# Reshaping a nanobody against ParE

We start with a 123-residue nanobody, modelled against a largely helical surface of the plasmid stabilization system protein ParE from Pasteurella. Every structure and every effect on binding here is computed rather than measured.

The starting design: QLQLVETGGGLVKPGGSLRLSCVVSGFPFEKQSLAWVRQAPGKELEWVSTISIIFDKTYYEDSVRGRFTISTDNAKNTLYLQMSSLKPEDTAVYYCARVDGFSSREIDSFDPWGQGTQVTVSS

The target: MLKVELSQQALDDLLRLKRYILANGGYQTTVNTLANAVEEAWSLLRENPQIGREYEYDNFYRELVITVGKKRTCIALYRYYPLENLVVIIAIKDGREEKYQIC

Predicted starting complex, target first:
């Protein structure tokens, strides 16, 4: 079975996105919507690891657009390792952010 | 050194309650998704419940919803399963496991696993 893992940075990104939602008047129901969207993204990548578009700056990576409810998107930067049967999500950003928080 | 250790199993009468604990070491607890899985005698593994600690979101198999509560104590790196209204069909070995990724219930994606604790519900 293909594995989909999150890097430490991607986990930190999810915590930051959750905290941003809660700090800006969001509720647990909004956080649950983000969680559902991330679960769907995980499932899509497991079934089709090449579903994301090639990353503009380095084609070893791909980007998956994640629709979160009606008004939000997030983008996951990931890499597929076919020999290891593995996808690693490297970073996640809000769709309005210009850069990933890599480092 | 990823380790999960279950405790709290035992013999309990139908209608009784029991709390299972799973102490987790070797990875950042607050960033995990953790699950309870059980195996009744002669049966396959059955997913019971998952908590995504990042999102504070819980998931339950239909037959345990309303009777079992999954929770965590982040200060103690401990996952709990509070079981109430226990039935003989809840008799099983209960395992805790780390969810690898964000599968809420797909047992094939769980790694690593604890060694399990026996729960017996009997008159």

Numbering runs sequentially along each chain, without an antibody scheme. In the binder's CDR1, K31 lies against target Q8, L11 and L15 and forms a salt bridge with target D12. In CDR2, I54 and F55 cover hydrophobic helix residues, while D56, K57 and Y59 make hydrogen bonds. In CDR3, F102 and S103 rest against target W42, and D100 and E106 pair with the target's K3 and R46.

Each mutant is made from the best design so far, which we call the parent sequence, and is compared with it.

## S103V

The S103V mutant shows essentially unchanged predicted binding. The serine in CDR3 rests on target W42, whereas the valine leans on target E39. That may be an even trade, and we keep the serine.

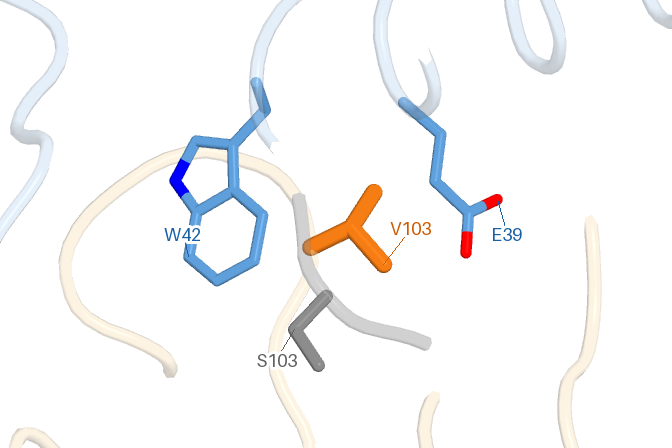
S103V, with the old side chain in gray, the new one in orange, and target E39 and W42 in blue. Dashes in these pictures mark polar contacts in a single prediction; the text goes by what most predictions agree on, which may be fewer bonds.

## D100N, F102Y, S103R and D108S

What D100N, F102Y, S103R and D108S do together is reduce predicted binding. In the parent, D100 pairs with target K3, F102 nestles among target L6, L14, V38, E39 and W42, S103 also meets that tryptophan, and D108 grazes target M1.

The mutant cannot be placed reliably. Losing a salt bridge or crowding a hydrophobic patch could hurt, but we cannot single out a substitution, and none is kept.

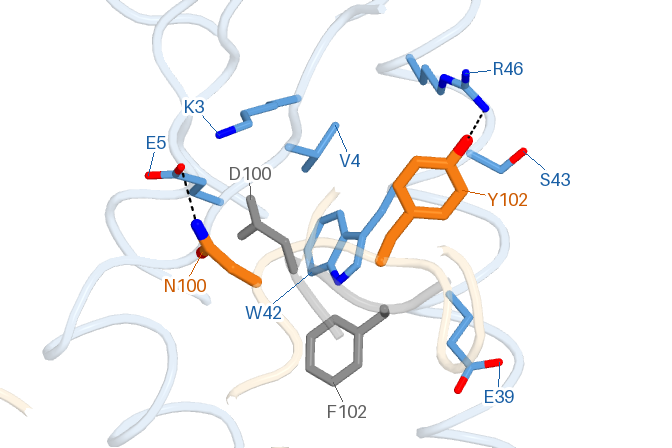
F102Y and D100N, with target K3, E5, E39, W42 and R46 among the residues drawn.

## I54D, K57Y, S103I and S104Y

The mutant with I54D, K57Y, S103I and S104Y is expected to lose a great deal of affinity. Beforehand, binder I54 touches target L15 and makes a backbone hydrogen bond to target K18, and binder K57 engages target N32 and N36. The serines sit by target W42 and E39.

No trustworthy arrangement emerges afterward. A charge beside a leucine is a plausible cost, though any of these substitutions could contribute. The parent stands.

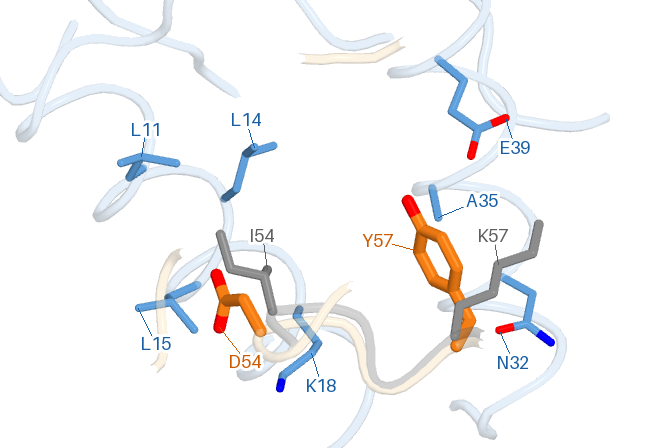
K57Y and I54D laid onto the earlier design's pose, near target L15, K18, N32 and E39.

## K57Q

The thing to know about K57Q is that it weakens the modelled interaction. This CDR2 lysine lies along target N32 and hydrogen-bonds to target N36. Glutamine can hydrogen-bond too, so perhaps reach or positive charge matters, but the mutant's position is too uncertain to tell. We keep the lysine.

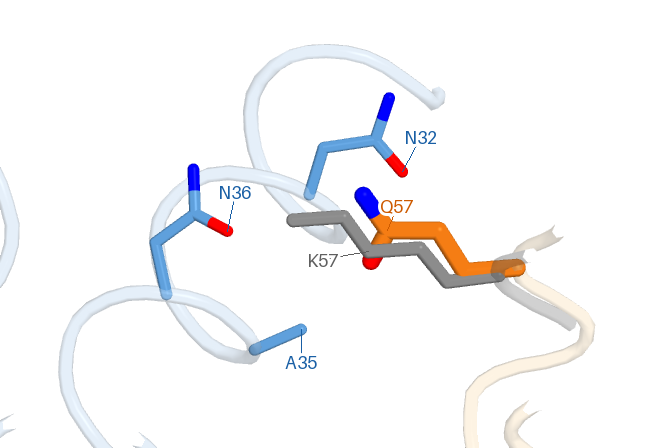
K57Q beside target N32, A35 and N36.

## F110L

Now take F110L. This binder is predicted to bind about as strongly as the parent sequence. Neither phenylalanine nor leucine makes a lasting contact with the target from this part of CDR3, which probably explains the indifference. The substitution is not carried forward.

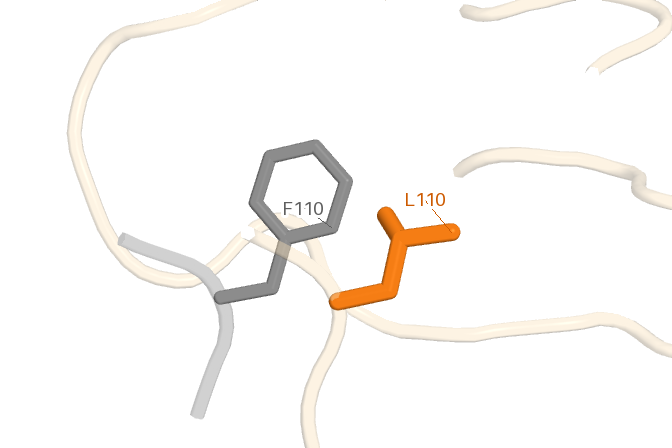
F110L, with no target residue close enough to draw.

## K57R, D100G, G101M and D111Y

The mutant combining K57R, D100G, G101M and D111Y shows greatly reduced predicted binding. In the parent, K57 bonds to target N36 and D100 to target K3. Binder G101 skims target V4, L6 and W42, and binder D111 only brushes target K3.

We have no dependable picture of the new contacts. Glycine cannot keep the salt bridge, and methionine may be too bulky, but the effects are entangled. We leave all four behind.

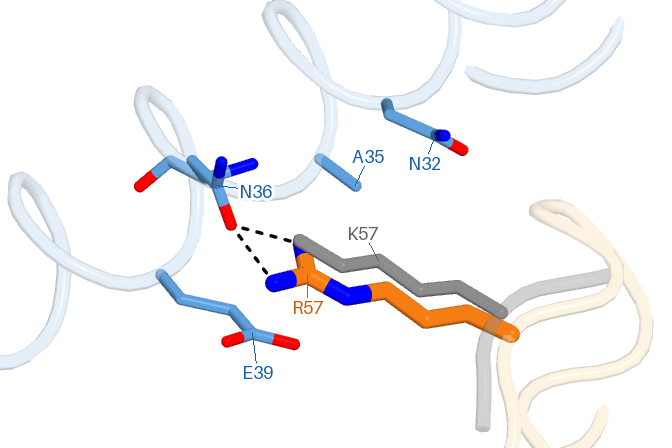
K57R with target N32, A35, N36 and E39.

## D56N

What D56N does, basically, is sharply reduce computed binding. Binder D56 makes a backbone hydrogen bond with target Q28, and with asparagine the nanobody finds no convincing placement. The substitution removes a charge while nearly preserving shape, and that contact does not explain so large a loss. Aspartate stays.

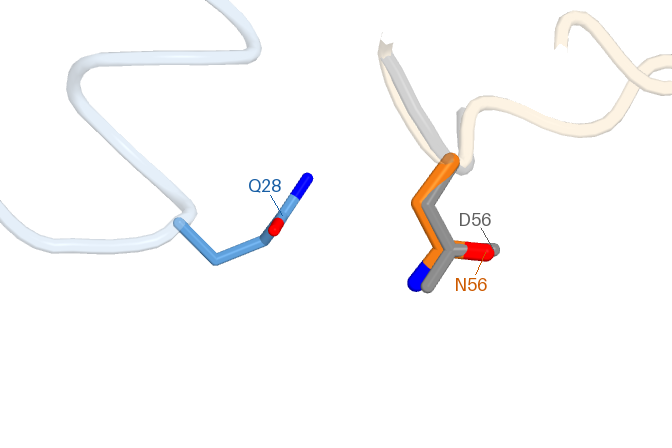
D56N next to target Q28.

## S103A

The S103A mutant is expected to gain affinity. Alanine rests on target W42, just as serine does. Elsewhere, binder F55 picks up target V38, while binder F102 lets go of target L14.

Dropping a hydroxyl beside an aromatic ring may suit this spot. Since valine brings no gain, small size seems to matter along with nonpolar character. This mutant becomes the parent sequence.

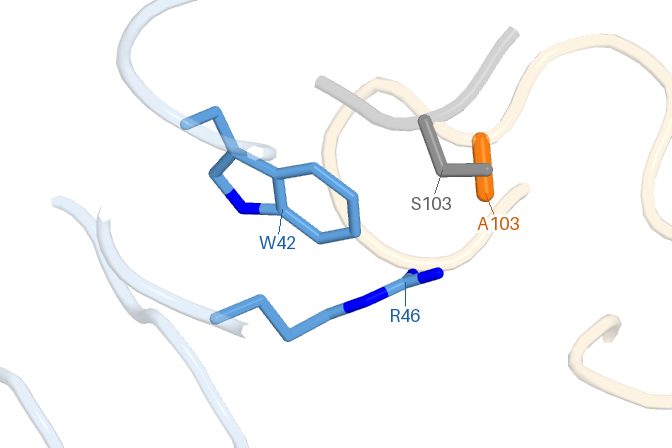
S103A with target W42 and R46.

## E106A

The thing to know about E106A is that it weakens the predicted interaction. The CDR3 glutamate forms a salt bridge with target R46, whereas alanine, short and uncharged, holds no steady contact. That charge pair appears to contribute, so we keep the glutamate.

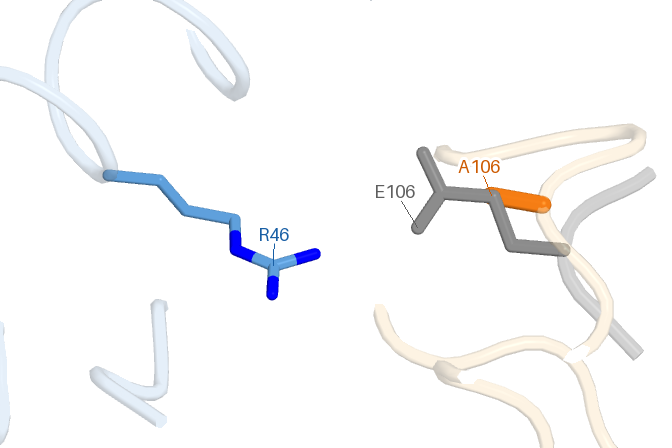
E106A opposite target R46.

## S52I

Next comes S52I. This binder is predicted to bind more strongly than the parent sequence. The CDR2 serine has no consistent contact, but isoleucine reaches target E39, and a salt bridge appears between binder E30 and target R19.

Remember that glutamate has a hydrocarbon stem, which a nonpolar side chain can lie against. That packing, the new charge pair, or both may account for the gain. We carry S52I forward.

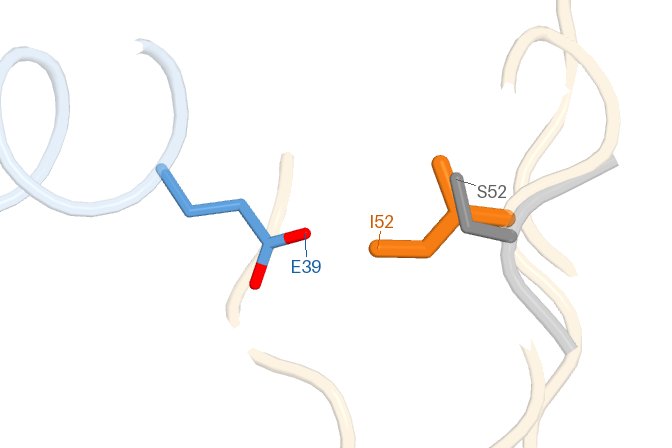
S52I beside target E39.

## F55L

The F55L mutant shows much weaker predicted binding. The binder's phenylalanine spans target L14, V31, L34, A35 and V38. Leucine keeps the backbone hydrogen bond to target Q28 and adds target K18, but no longer reaches target L34 or V38.

Other contacts shift too: binder K31 and K57 gain some packing, while binder K31 loses a hydrogen bond and binder E30 its salt bridge. This patch seems to need the breadth of a ring, so phenylalanine stays.

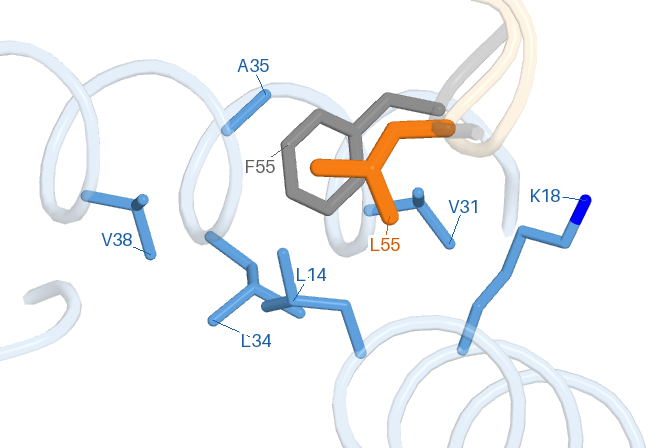
F55L among target L14, K18, V31, L34, A35 and V38.

## K31G

What K31G does is cut modelled binding severely. The lysine lays its carbon chain on target L11 and L15, hydrogen-bonds to target Q8 and pairs with target D12. Glycine retains only a glancing touch on target L11.

Binder R98 and D111 find new salt bridges, but binder E30 and K57 lose theirs, and binder A103 leaves target W42. Removing this side chain apparently unsettles the whole interface. The parent is unchanged.

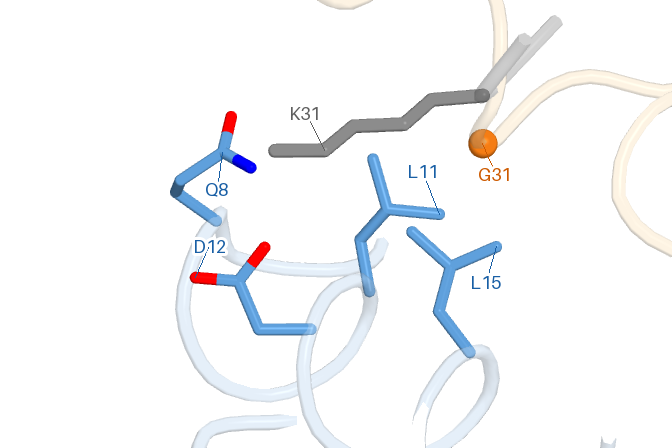
K31G facing target Q8, L11, D12 and L15.

## I54V

The I54V mutant is expected to lose affinity. In the current parent, the isoleucine touches target L11, L14 and L15. Valine preserves the backbone hydrogen bond to target K18 and most of the packing, but falls short of target L11. One carbon's worth of reach seems to matter, and we keep isoleucine.

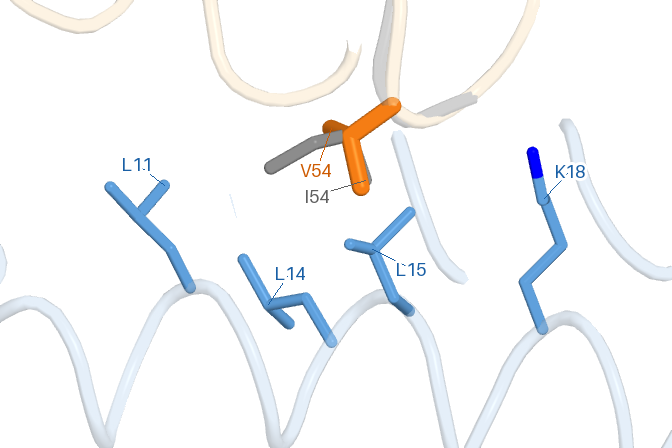
I54V with target L11, L14, L15 and K18.

## K31Y, S33T, S104V and D108E

The thing to know about K31Y, S33T, S104V and D108E is that together they strengthen the predicted interaction. Tyrosine still covers target L11 and L15 and hydrogen-bonds to target Q8. It also lies against that glutamine, and replaces the salt bridge to target D12 with a hydrogen bond.

The other three positions have no persistent target contact before or after. The visible change is therefore at the tyrosine, but no mutant isolates it, so the credit belongs to the set. All four enter the parent sequence.

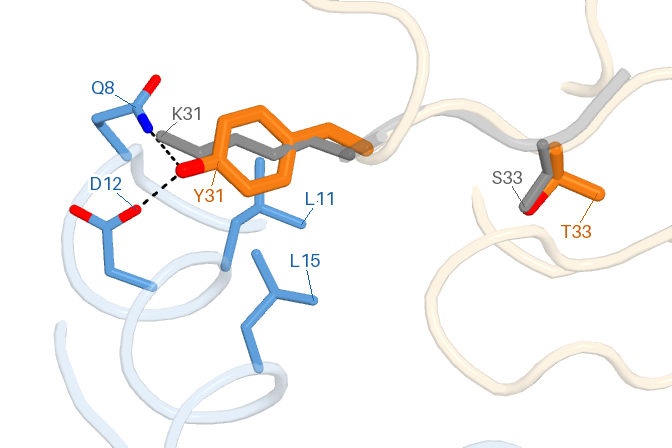
K31Y and S33T, with target Q8, L11, D12 and L15.

## G101V

Consider G101V. This binder is predicted to bind far more weakly than the parent sequence. Glycine only grazes target W42, and valine presses against it. Meanwhile, binder A103 loses that tryptophan and binder F102 loses target L6.

Notice that a new contact can come at its neighbors' expense. Glycine probably gives CDR3 the room or backbone freedom to settle, and we retain it.

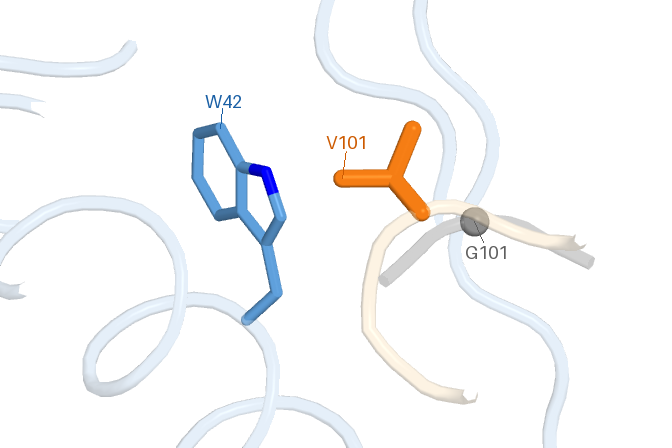
G101V against target W42.

## A103V

The A103V mutant shows reduced predicted binding. Both side chains rest on target W42, so the contacts alone do not explain the difference. The result does agree with what we saw earlier, where valine matches serine and alanine beats it. A branched side chain may fit less comfortably, and alanine stays.

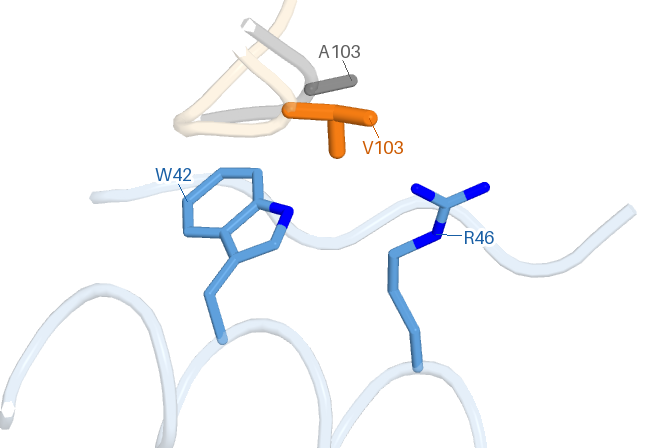
A103V near target W42 and R46.

## Y31E

What Y31E does, basically, is lower computed binding steeply. Glutamate keeps the hydrogen bond to target Q8, but gives up the tyrosine's packing and puts a negative charge beside target D12. Farther away, binder F55, F102 and A103 lose contacts, although CDR3 forms some new ones.

Repulsion and the uncovering of target L11 and L15 are the likely costs. Lysine and tyrosine both cover those leucines, whereas glycine and glutamate do not. We keep tyrosine.

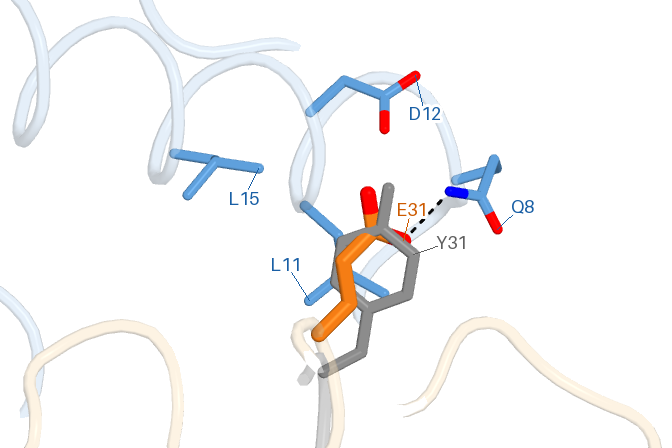
Y31E with target Q8, L11, D12 and L15.

## F102M

The F102M mutant is expected to lose affinity. Phenylalanine contacts target L6, V38, E39 and W42, and methionine holds on to the tryptophan alone. Binder D100 also loses its salt bridge, and binder F55 and A103 lose packing.

New contacts from binder K57, G101 and E108 evidently do not compensate. A flexible chain probably fills this site less well than a flat ring, so phenylalanine remains.

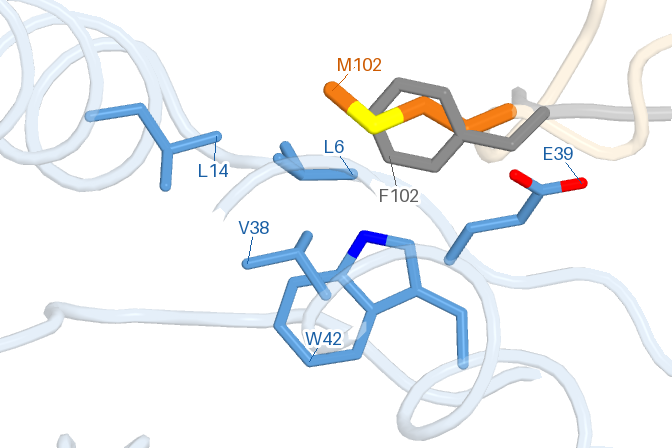
F102M among target L6, L14, V38, E39 and W42.

## The design with K31Y, S33T, S52I, S103A, S104V and D108E

The best design overall carries S103A, S52I and the set of K31Y, S33T, S104V and D108E. It is predicted to bind far better than the starting design, and its interface is modelled with confidence.

Its sequence: QLQLVETGGGLVKPGGSLRLSCVVSGFPFEYQTLAWVRQAPGKELEWVSTIIIIFDKTYYEDSVRGRFTISTDNAKNTLYLQMSSLKPEDTAVYYCARVDGFAVREIESFDPWGQGTQVTVSS

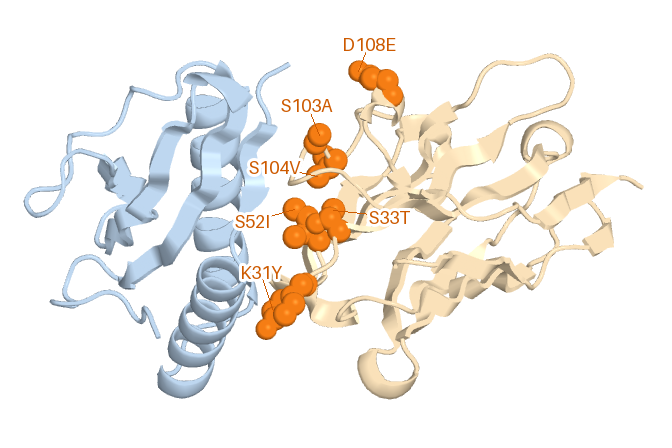
The whole final complex, with the target in pale blue, the binder in pale orange, and side chains that differ from the start as orange spheres.

So what does ParE want from a binder? The predictions favor aromatic rings on its hydrophobic surfaces: binder F55 across target L14, V31, L34, A35 and V38, and binder F102 against target L6, V38 and W42. At binder position 31, they favor a side chain such as tyrosine that covers target L11 and L15 while offering a polar tip to target Q8 and D12. Isoleucines at binder positions 52 and 54 extend the packing, and beside target W42 the preference is for small residues, binder G101 and A103.

Around that core, the predictions favor complementary polar groups, with binder E106 facing target R46 and binder K57 reaching target N36 and E39. Binder D56 is also preferred, for reasons the contacts leave open. Binder Y59 and D100 bond to target E39 and K3 respectively, though neither is tested alone.

The things to avoid, on these predictions, are trimming the large hydrophobic side chains, adding bulk next to target W42, neutralizing binder D56, K57 or E106, and placing an acid beside target D12.